Side-chain swaps in a minibinder against 3-hexulose-6-phosphate synthase

The target is 3-hexulose-6-phosphate synthase from Bacillota.

Target sequence: MSRPKLQLALDNHDLSSSLAAAQKSQSQVNVMEVGTILAVENGMKAVRIMKSLFPDHIVLADIRIIKAGGKLAKLAFDSGADWVTVISDASKDTIEAVVKEVKSRENKDVQIEINQTFTNEQTEYWRSLGITQLIYHRSSEVVEEEEKWSPEVINELKSLADKGFQLSITGGLSVDEIKLFKDVPVYCFIAGRKIANSPNPFQAAKEYKDEIIRVFG

Starting binder: MLTEEELKEREERIQKIADKFIEVLKNAELYSDEELIEMLKELGVHEIVAEDLVFIVRTLYNSLSLPTLRNALVNLMRQHEDAEEREKEEEQ

Predicted starting complex, target first:
């Protein structure tokens, strides 16, 4: 039903250049991600400034929570983040602390970042907590390039969507790869350096947005 | 938890601060970072907000309109004061 969102992943060290890329591409993207490296280098200043400049965008703090979940989620949300990330390997106590923080607020959410090693029991558990967002990450560092978006991966994504999850897809995704997902109800496509480091971030983002529109209507 | 009247008073104060500071921003190049931060603090803006705004001004001045810079200040103040109100409620 809904057209997938486009997320700009800003994961450079330098906040100034990241903000410039965000400003140039803002009309073409739905989600502004403060990436892990940007957040580590710049602290919550990166989140505060991103949300202050783009108050009508969703701002994700990709802080990849694994411990101290309540404190880290609180810090990010108080700094203006709309979404935070938790790694699927985090303990139940950590995940539950983050969910508690989400539920205590309005219009906040948590995403679980998963890889190829999650279990059905984990997915049932996440749903039992009211978690709906998953980030499906595949990287050339981990898998062969030709296996990255195989039919088996596409079927796995369909299975997760059938369970009611909103899926964000990441891992060096190119414009040409968007069509591979035509039969998957993708929630969000994530693109990083291909937009942010482009000589023309507006045009780079527009190419992703136009392909999403072409494939998903 | 703020009442509806208290939220209105907060918003009016934030807007007045932003209106006063926008006049300074027209000539931001005439001031050091420290001077701009101090002017904001004298208006009642928290130091973290002042530092964030000055960073935006120096980084994006030539790319952003004055209304956009004004809105960034307003948004930063709202974010900070929302966080302060949450902490006060947790201390109760």
């Amino acid at each position: 039903m809904s057209r997938p969102k486009l997320q700009l992943a800003l994961d450079n060290h330098d906040l100034s250049s990241s903000l410039a890329a965000a400003q140039k591409s803002q009309s073409q993207v739905n989600v502004m991600e403060v990436g892990t490296i940007l957040a580590v280098e710049n602290g919550m200043k990166a989140v505060r400034i991103m949300k202050s400049l783009f108050p009508d965008h969703i701002v994700l703090a990709d802080i990849r929570i694994i411990k101290a979940g309540g404190k880290l989620a609180k810090l990010a949300f108080d700094s203006g983040a709309d979404w935070v990330t938790v790694i699927s390997d985090a303990s139940k106590d950590t995940i539950e602390a983050v969910v508690k923080e989400v539920k205590s607020r309005e219009n906040k959410d948590v995403q679980i970042e998963i890889n190829q090693t999650f279990t059905n029991e984990q997915t049932e558990y996440w749903r039992s907590l009211g978690i709906t967002q998953l980030i499906y990450h595949r990287s050339s560092e981990v898998v062969e390039e030709e296996e990255k978006w195989s039919p088996e991966v596409i079927n796995e994504l369909k299975s997760l969507a059938d369970k009611g999850f909103q899926l964000s897809i990441t891992g060096g995704l190119s414009v040409d790869e968007i069509k591979l997902f035509k039969d998957v109800p993708v929630y969000c496509f994530i693109a990083g350096r291909k937009i942010a480091n482009s000589p023309n971030p507006f045009q780079a983002a527009k190419e992703y947005k136009d392909e999403i529109i072409r494939v998903f209507g | 938890m703020l009442t509806e009247e208290e939220l209105k008073e907060r918003e009016e104060r934030i807007q007045k601060i932003a209106d006063k500071f926008i006049e300074v921003l027209k000539n931001a190049e005439l001031y050091s970072d420290e001077e701009l931060i101090e002017m904001l603090k004298e208006l009642g803006v928290h130091e973290i907000v002042a530092e964030d705004l000055v960073f935006i001004v120096r980084t994006l001045y030539n790319s952003l309109s004055l209304p956009t810079l004004r809105n960034a200040l307003v948004n930063l103040m709202r974010q900070h004061e929302d966080a302060e109100e949450r902490e006060k409620e947790e201390e109760q």

All structures and binding outcomes here are computed predictions, not measurements.

The first candidate swaps the binder's Glu90 for isoleucine (Glu90Ile), and computed binding holds level. The glutamate forms a salt bridge with the target's Lys74, which the uncharged isoleucine only grazes. That charge pair seems dispensable. The swap brings no gain, so the starting binder remains the best design so far.

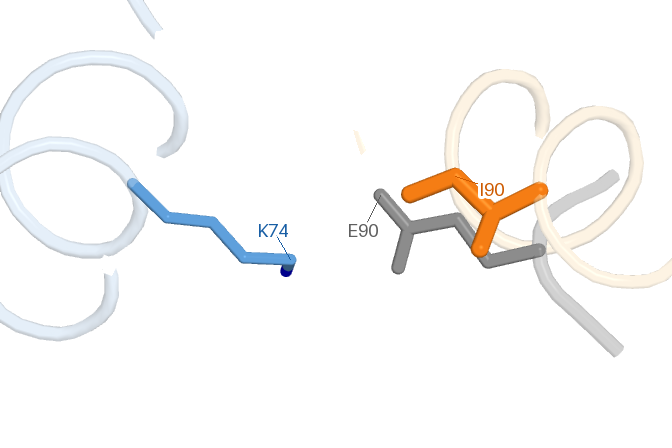
Glu90Ile beside the target's Lys74, with the old side chain in gray, the new one in orange and target residues in blue. These views use one predicted model apiece and draw its polar contacts as dashes; a bond that most other predictions lack is treated as absent in the text.

With Leu76Trp, computed binding goes down sharply. Leucine, in the binder's fourth helix, rests against the target's Arg48 and Ser52. With tryptophan there, the binder has no reliable placement on the target. The double ring may be too bulky for this space, and leucine stays.

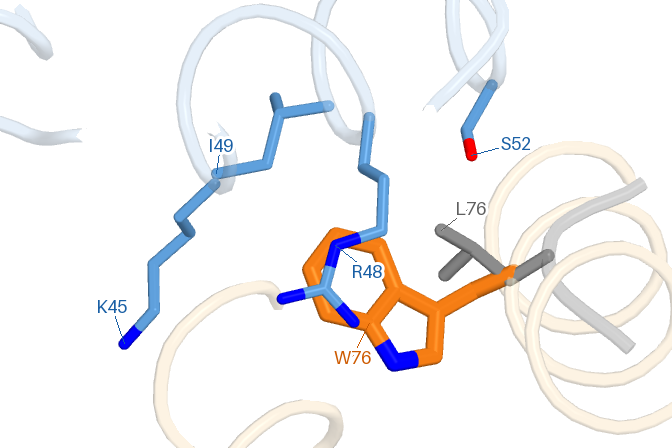
Leu76Trp with the target's Lys45, Arg48, Ile49 and Ser52.

Gln79Ile, in the same helix, makes a better predicted binder. Glutamine lies against the target's Lys51, while isoleucine keeps that contact and also reaches the target's Ser52 and Ser79. A branched hydrocarbon probably fits this patch more snugly than a flexible amide, since even lysine offers a nonpolar stem to lean on. This becomes the best design so far.

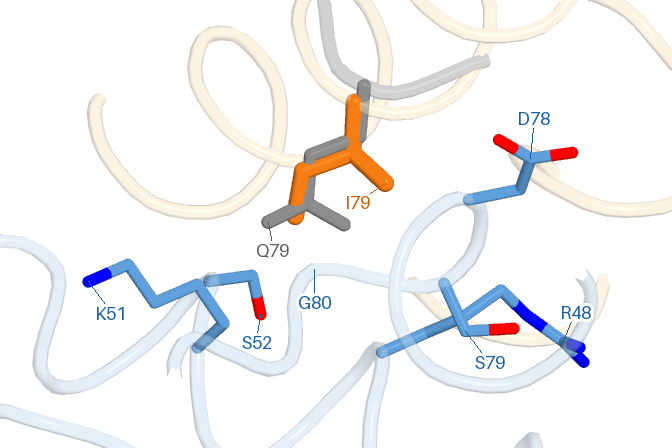
Gln79Ile with the target's Arg48, Lys51, Ser52, Asp78, Ser79 and Gly80.

The next candidate combines Asp52Tyr, Leu64Ile, Leu76Ala and Glu87Leu, and is a much poorer predicted binder. Tyr52 spreads over the target's Lys45, Arg48 and Ile49 but gives up aspartate's salt bridge to Arg48. Ala76 loses Arg48 and hardly reaches the target's Ser52, while Leu87 forfeits a salt bridge to the target's Lys74. Ile64 still meets the target's Gln23. With several losses at once, no single swap can be blamed, and none is kept.

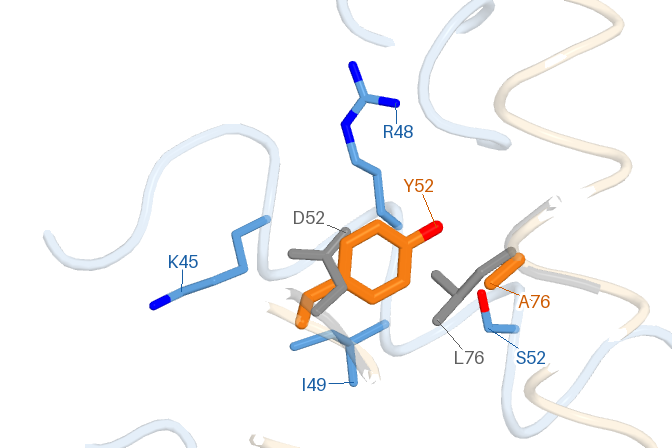
Asp52Tyr and Leu76Ala with the target's Lys45, Arg48, Ile49 and Ser52.

Glu87Asp leaves computed binding about the same. The shorter acid in the binder's fourth helix still pairs with the target's Lys74, though it also sits near the target's negatively charged Asp78. Either acid appears to serve, and glutamate is retained.

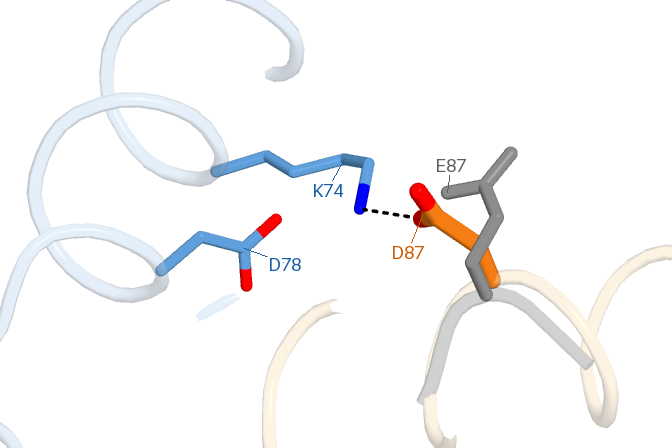
Glu87Asp with the target's Lys74 and Asp78.

Arg58Lys, in the binder's third helix, is neither a better nor a poorer predicted binder. Both side chains are positive, and neither makes a lasting contact with the target. Elsewhere, the binder's Arg86 loses a hydrogen bond to the backbone of the target's Ser104, at no evident cost. The swap is set aside.

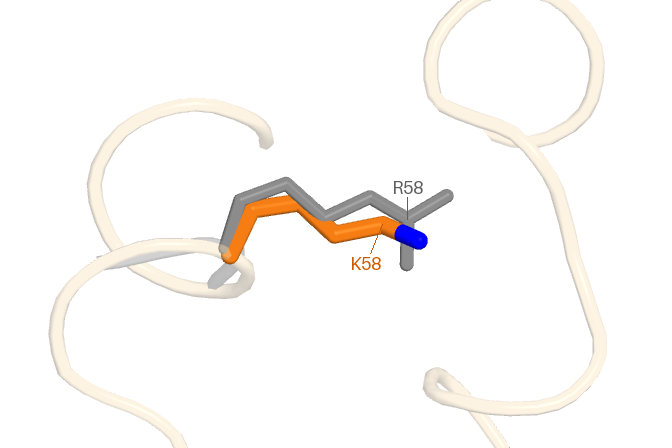
Arg58Lys, with no target residue near enough to draw.

Computed binding goes down with Ala83Asn. Both residues, in the binder's fourth helix, touch the target's Asp78, but the binder's Glu87 now also lies near that acid. Charge repulsion could contribute, although the same proximity is tolerated with Glu87Asp. The larger, polar asparagine may simply fit less well, so alanine stays.

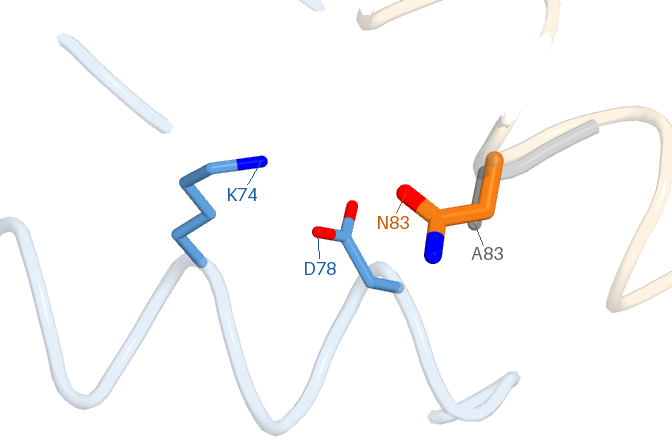
Ala83Asn with the target's Lys74 and Asp78.

Leu64Ala produces little change in computed binding. Shortening this binder loop residue nearly removes its contact with the target's Gln23. Meanwhile, the binder's Phe55 gains contact with the target's Leu19, Leu60 reaches the target's Leu53, and Thr59 hydrogen-bonds to the target's Ser16. These gains may offset the loss, but the swap is not adopted.

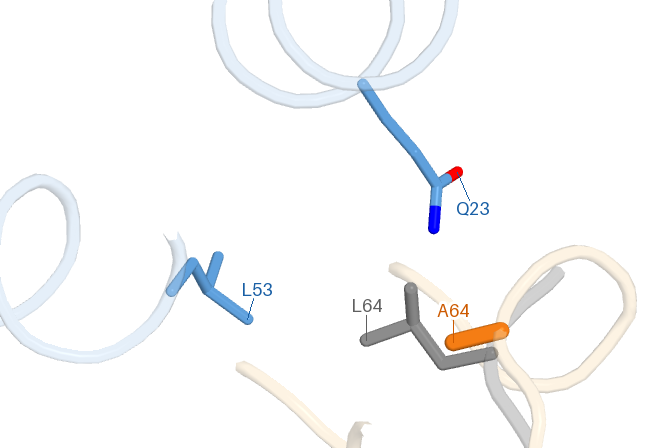
Leu64Ala with the target's Gln23 and Leu53.

Together, Asn75His, Leu76Phe, Arg86Lys and Glu90Gln send computed binding far down. His75 lacks asparagine's hydrogen bond to the backbone of the target's Ser52. Phe76 makes a backbone hydrogen bond to that serine and trades the target's Arg48 for Ile49. Lys86 keeps arginine's hydrogen bond to the target's Ser104, while Gln90 loses the salt bridge to the target's Lys74. Since that bridge was expendable earlier, positions 75 and 76 are likelier suspects. All four swaps are dropped.

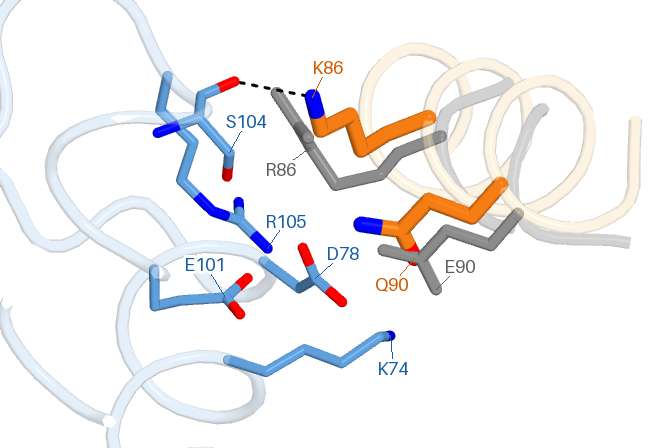
Arg86Lys and Glu90Gln with the target's Lys74, Asp78, Glu101, Ser104 and Arg105.

Asp52Tyr on its own gives a far poorer predicted binder. The ring, projecting from the binder's third helix, touches the target's Lys45, Arg48 and Ile49, but cannot replace aspartate's negative charge opposite Arg48. The lost salt bridge, the added bulk or both may be responsible. This swap alone could account for the drop in the earlier group containing it, and aspartate stays.

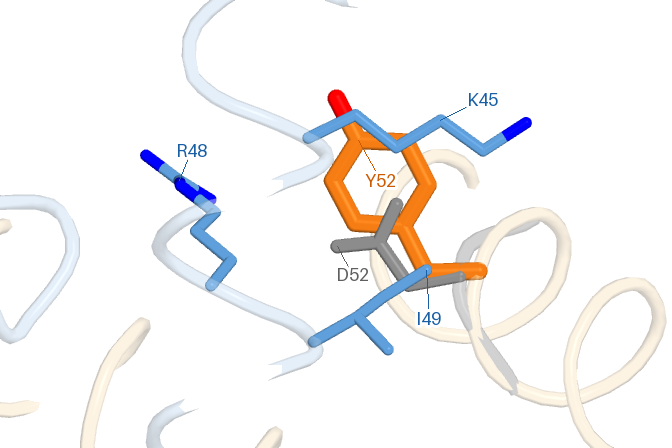
Asp52Tyr with the target's Lys45, Arg48 and Ile49.

A candidate carrying Asp52Trp, Asn75Gln, Leu76Thr and Ala83His sees computed binding go down steeply. The original residues contact the target's Arg48, Ile49, Ser52, Pro55 and Asp78, but the altered binder cannot be docked with any certainty. There are thus no trustworthy new contacts to explain the result, and the swaps are discarded.

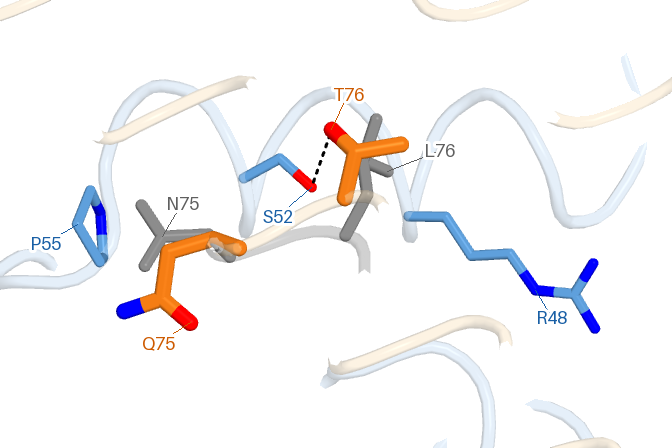
Asn75Gln and Leu76Thr with the target's Arg48, Ser52 and Pro55.

Leu76Phe alone also makes a much poorer predicted binder. Phenylalanine keeps leucine's contacts with the target's Arg48 and Ser52 and adds Ile49, so lost contacts do not explain the drop. Taken with the tryptophan result, this suggests that the site accommodates aromatic rings badly. Leucine is kept, a reminder that touching more of a target need not mean fitting it better.

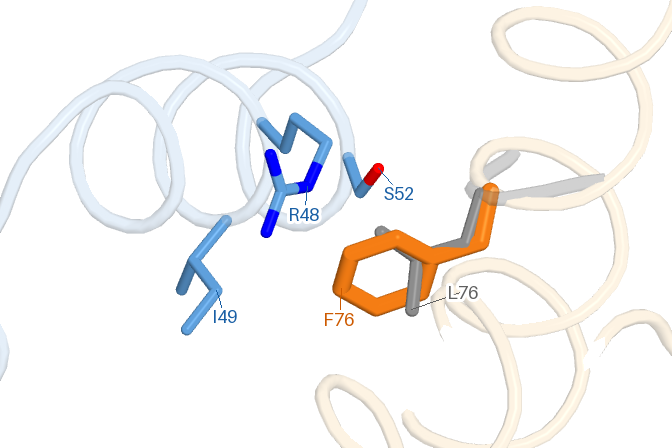
Leu76Phe with the target's Arg48, Ile49 and Ser52.

With Ile22Leu, Thr59Glu, Leu60Met and Ser63Met, computed binding goes up. In the binder's third helix, Glu59 adds a hydrogen bond to threonine's contact with the target's Ser16. Met60 keeps the target's Leu19 and extends to Gln23 and Leu53. Where serine only brushed the target's Gln23, Met63 lies across Ala20, Gln23 and Lys24. Binder position 22 stays away from the interface. Long, flexible methionines plausibly mold to this partly nonpolar surface, but the credit belongs to the group. All four swaps join Ile79 in the best design so far.

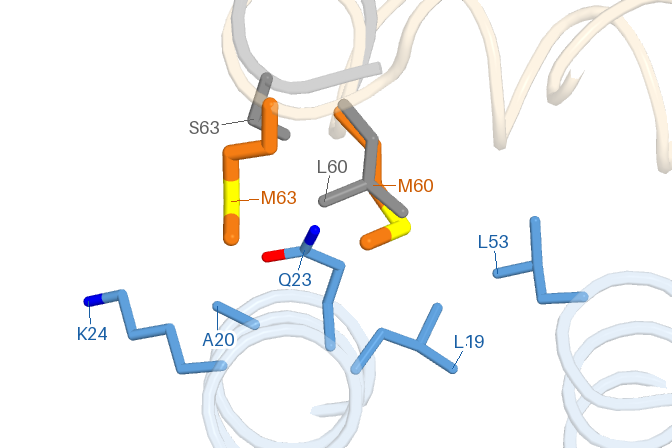
Leu60Met and Ser63Met with the target's Leu19, Ala20, Gln23, Lys24 and Leu53.

Computed binding is essentially unmoved by Lys16Arg. This position in the binder's first helix has no regular contact with the target with either side chain, and the charge is preserved. Lysine remains.

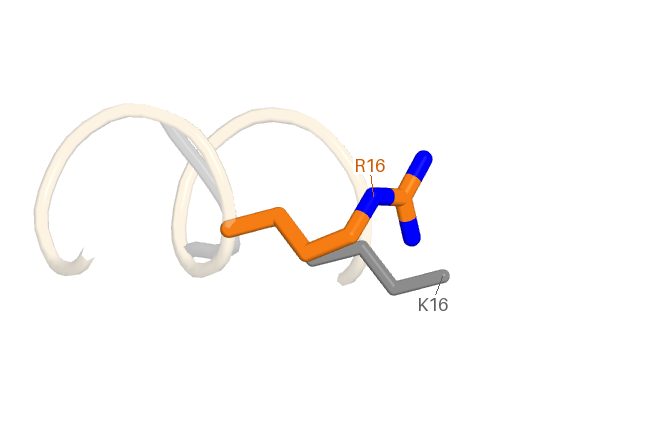
Lys16Arg, with no target residue within drawing range.

The set Ile48Leu, Asp52Asn, Glu59Gly and Arg86Ile yields a considerably poorer predicted binder. The binder's Leu48 still touches the target's Arg48, but neutral Asn52 loses the salt bridge to it. Gly59 holds the target's Ser16 only through a backbone hydrogen bond, and glycine tends to destabilize helices. Ile86 loses the hydrogen bond to the target's Ser104. The binder's Phe55, Ile56 and Leu64 also shed contacts. The causes cannot be separated, and nothing is carried forward.

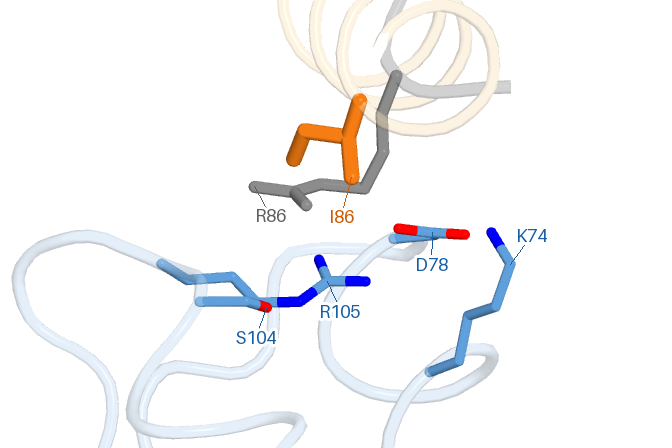
Arg86Ile with the target's Lys74, Asp78, Ser104 and Arg105.

Glu87Asp, now applied to the methionine-bearing design, leaves computed binding steady. Both acids pair with the target's Lys74 and sit near its Asp78, so side-chain length seems to matter little here. Glutamate stays.

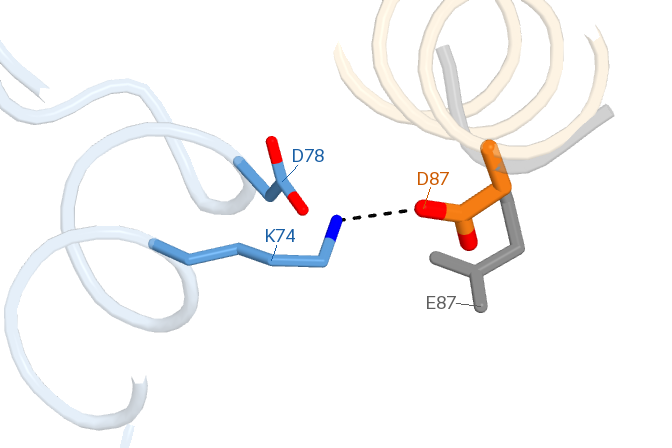
Glu87Asp in the methionine-bearing binder, with the target's Lys74 and Asp78.

Asp52Glu, Met60Tyr, Met63Phe and Asn71Arg together bring computed binding down heavily. Glu52 keeps the salt bridge to the target's Arg48 but exchanges the target's Ile49 for Lys45. Tyr60 loses the target's Gln23, and neither Phe63 nor Arg71 holds onto the target. The binder's Ile48, Phe55 and Ile56 lose contacts too. The rigid rings or the longer acid may shift the third helix, and preserving the charge pair is not enough to rescue this group.

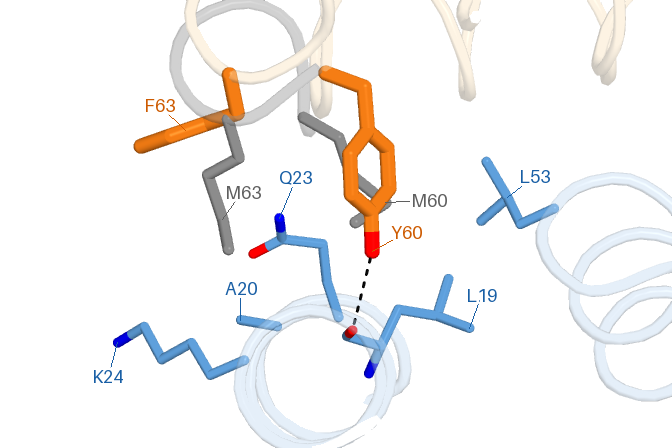
Met60Tyr and Met63Phe with the target's Leu19, Ala20, Gln23, Lys24 and Leu53.

The best design overall carries Ile22Leu, Thr59Glu, Leu60Met, Ser63Met and Gln79Ile. It is a better predicted binder than the starting design, and its interface is modelled with confidence.

Final binder: MLTEEELKEREERIQKIADKFLEVLKNAELYSDEELIEMLKELGVHEIVAEDLVFIVREMYNMLSLPTLRNALVNLMRIHEDAEEREKEEEQ

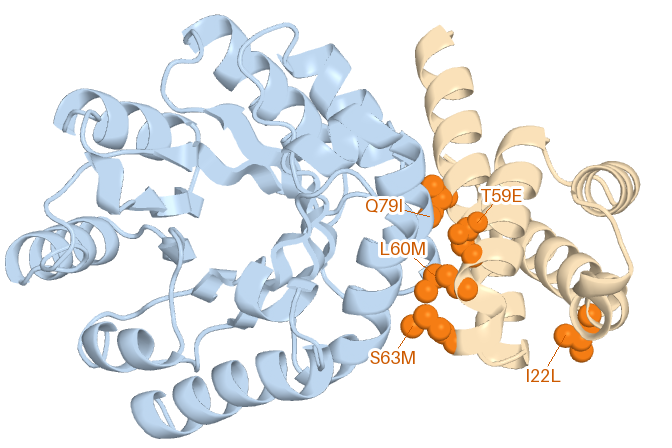
The final complex, with the target in pale blue, the binder in pale orange and side chains that differ from the start as orange spheres.

For this target, the predictions favor an interface carried by the binder's third and fourth helices. They prefer a short acid, Asp52, opposite the target's Arg48, and Leu76 against the target's Arg48 and Ser52. An aliphatic Ile79 suits the target's Lys51, and a small Ala83 suits its Asp78. The binder's Phe55 and Ile56 cover the nonpolar patch around the target's Ile49, and Asn75 hydrogen-bonds to the target's backbone, though none of these three is swapped alone. Glu59, Met60 and Met63 are favored as part of a group, supplying a hydrogen bond and flexible packing from the target's Ser16 to Lys24.

Binder positions 64 and 90 look forgiving, and position 87 accepts either acid. The predictions argue against aromatic rings at binder positions 52 and 76 and against asparagine at 83. They also caution against trading the methionines for rings, though that evidence comes only from combined swaps.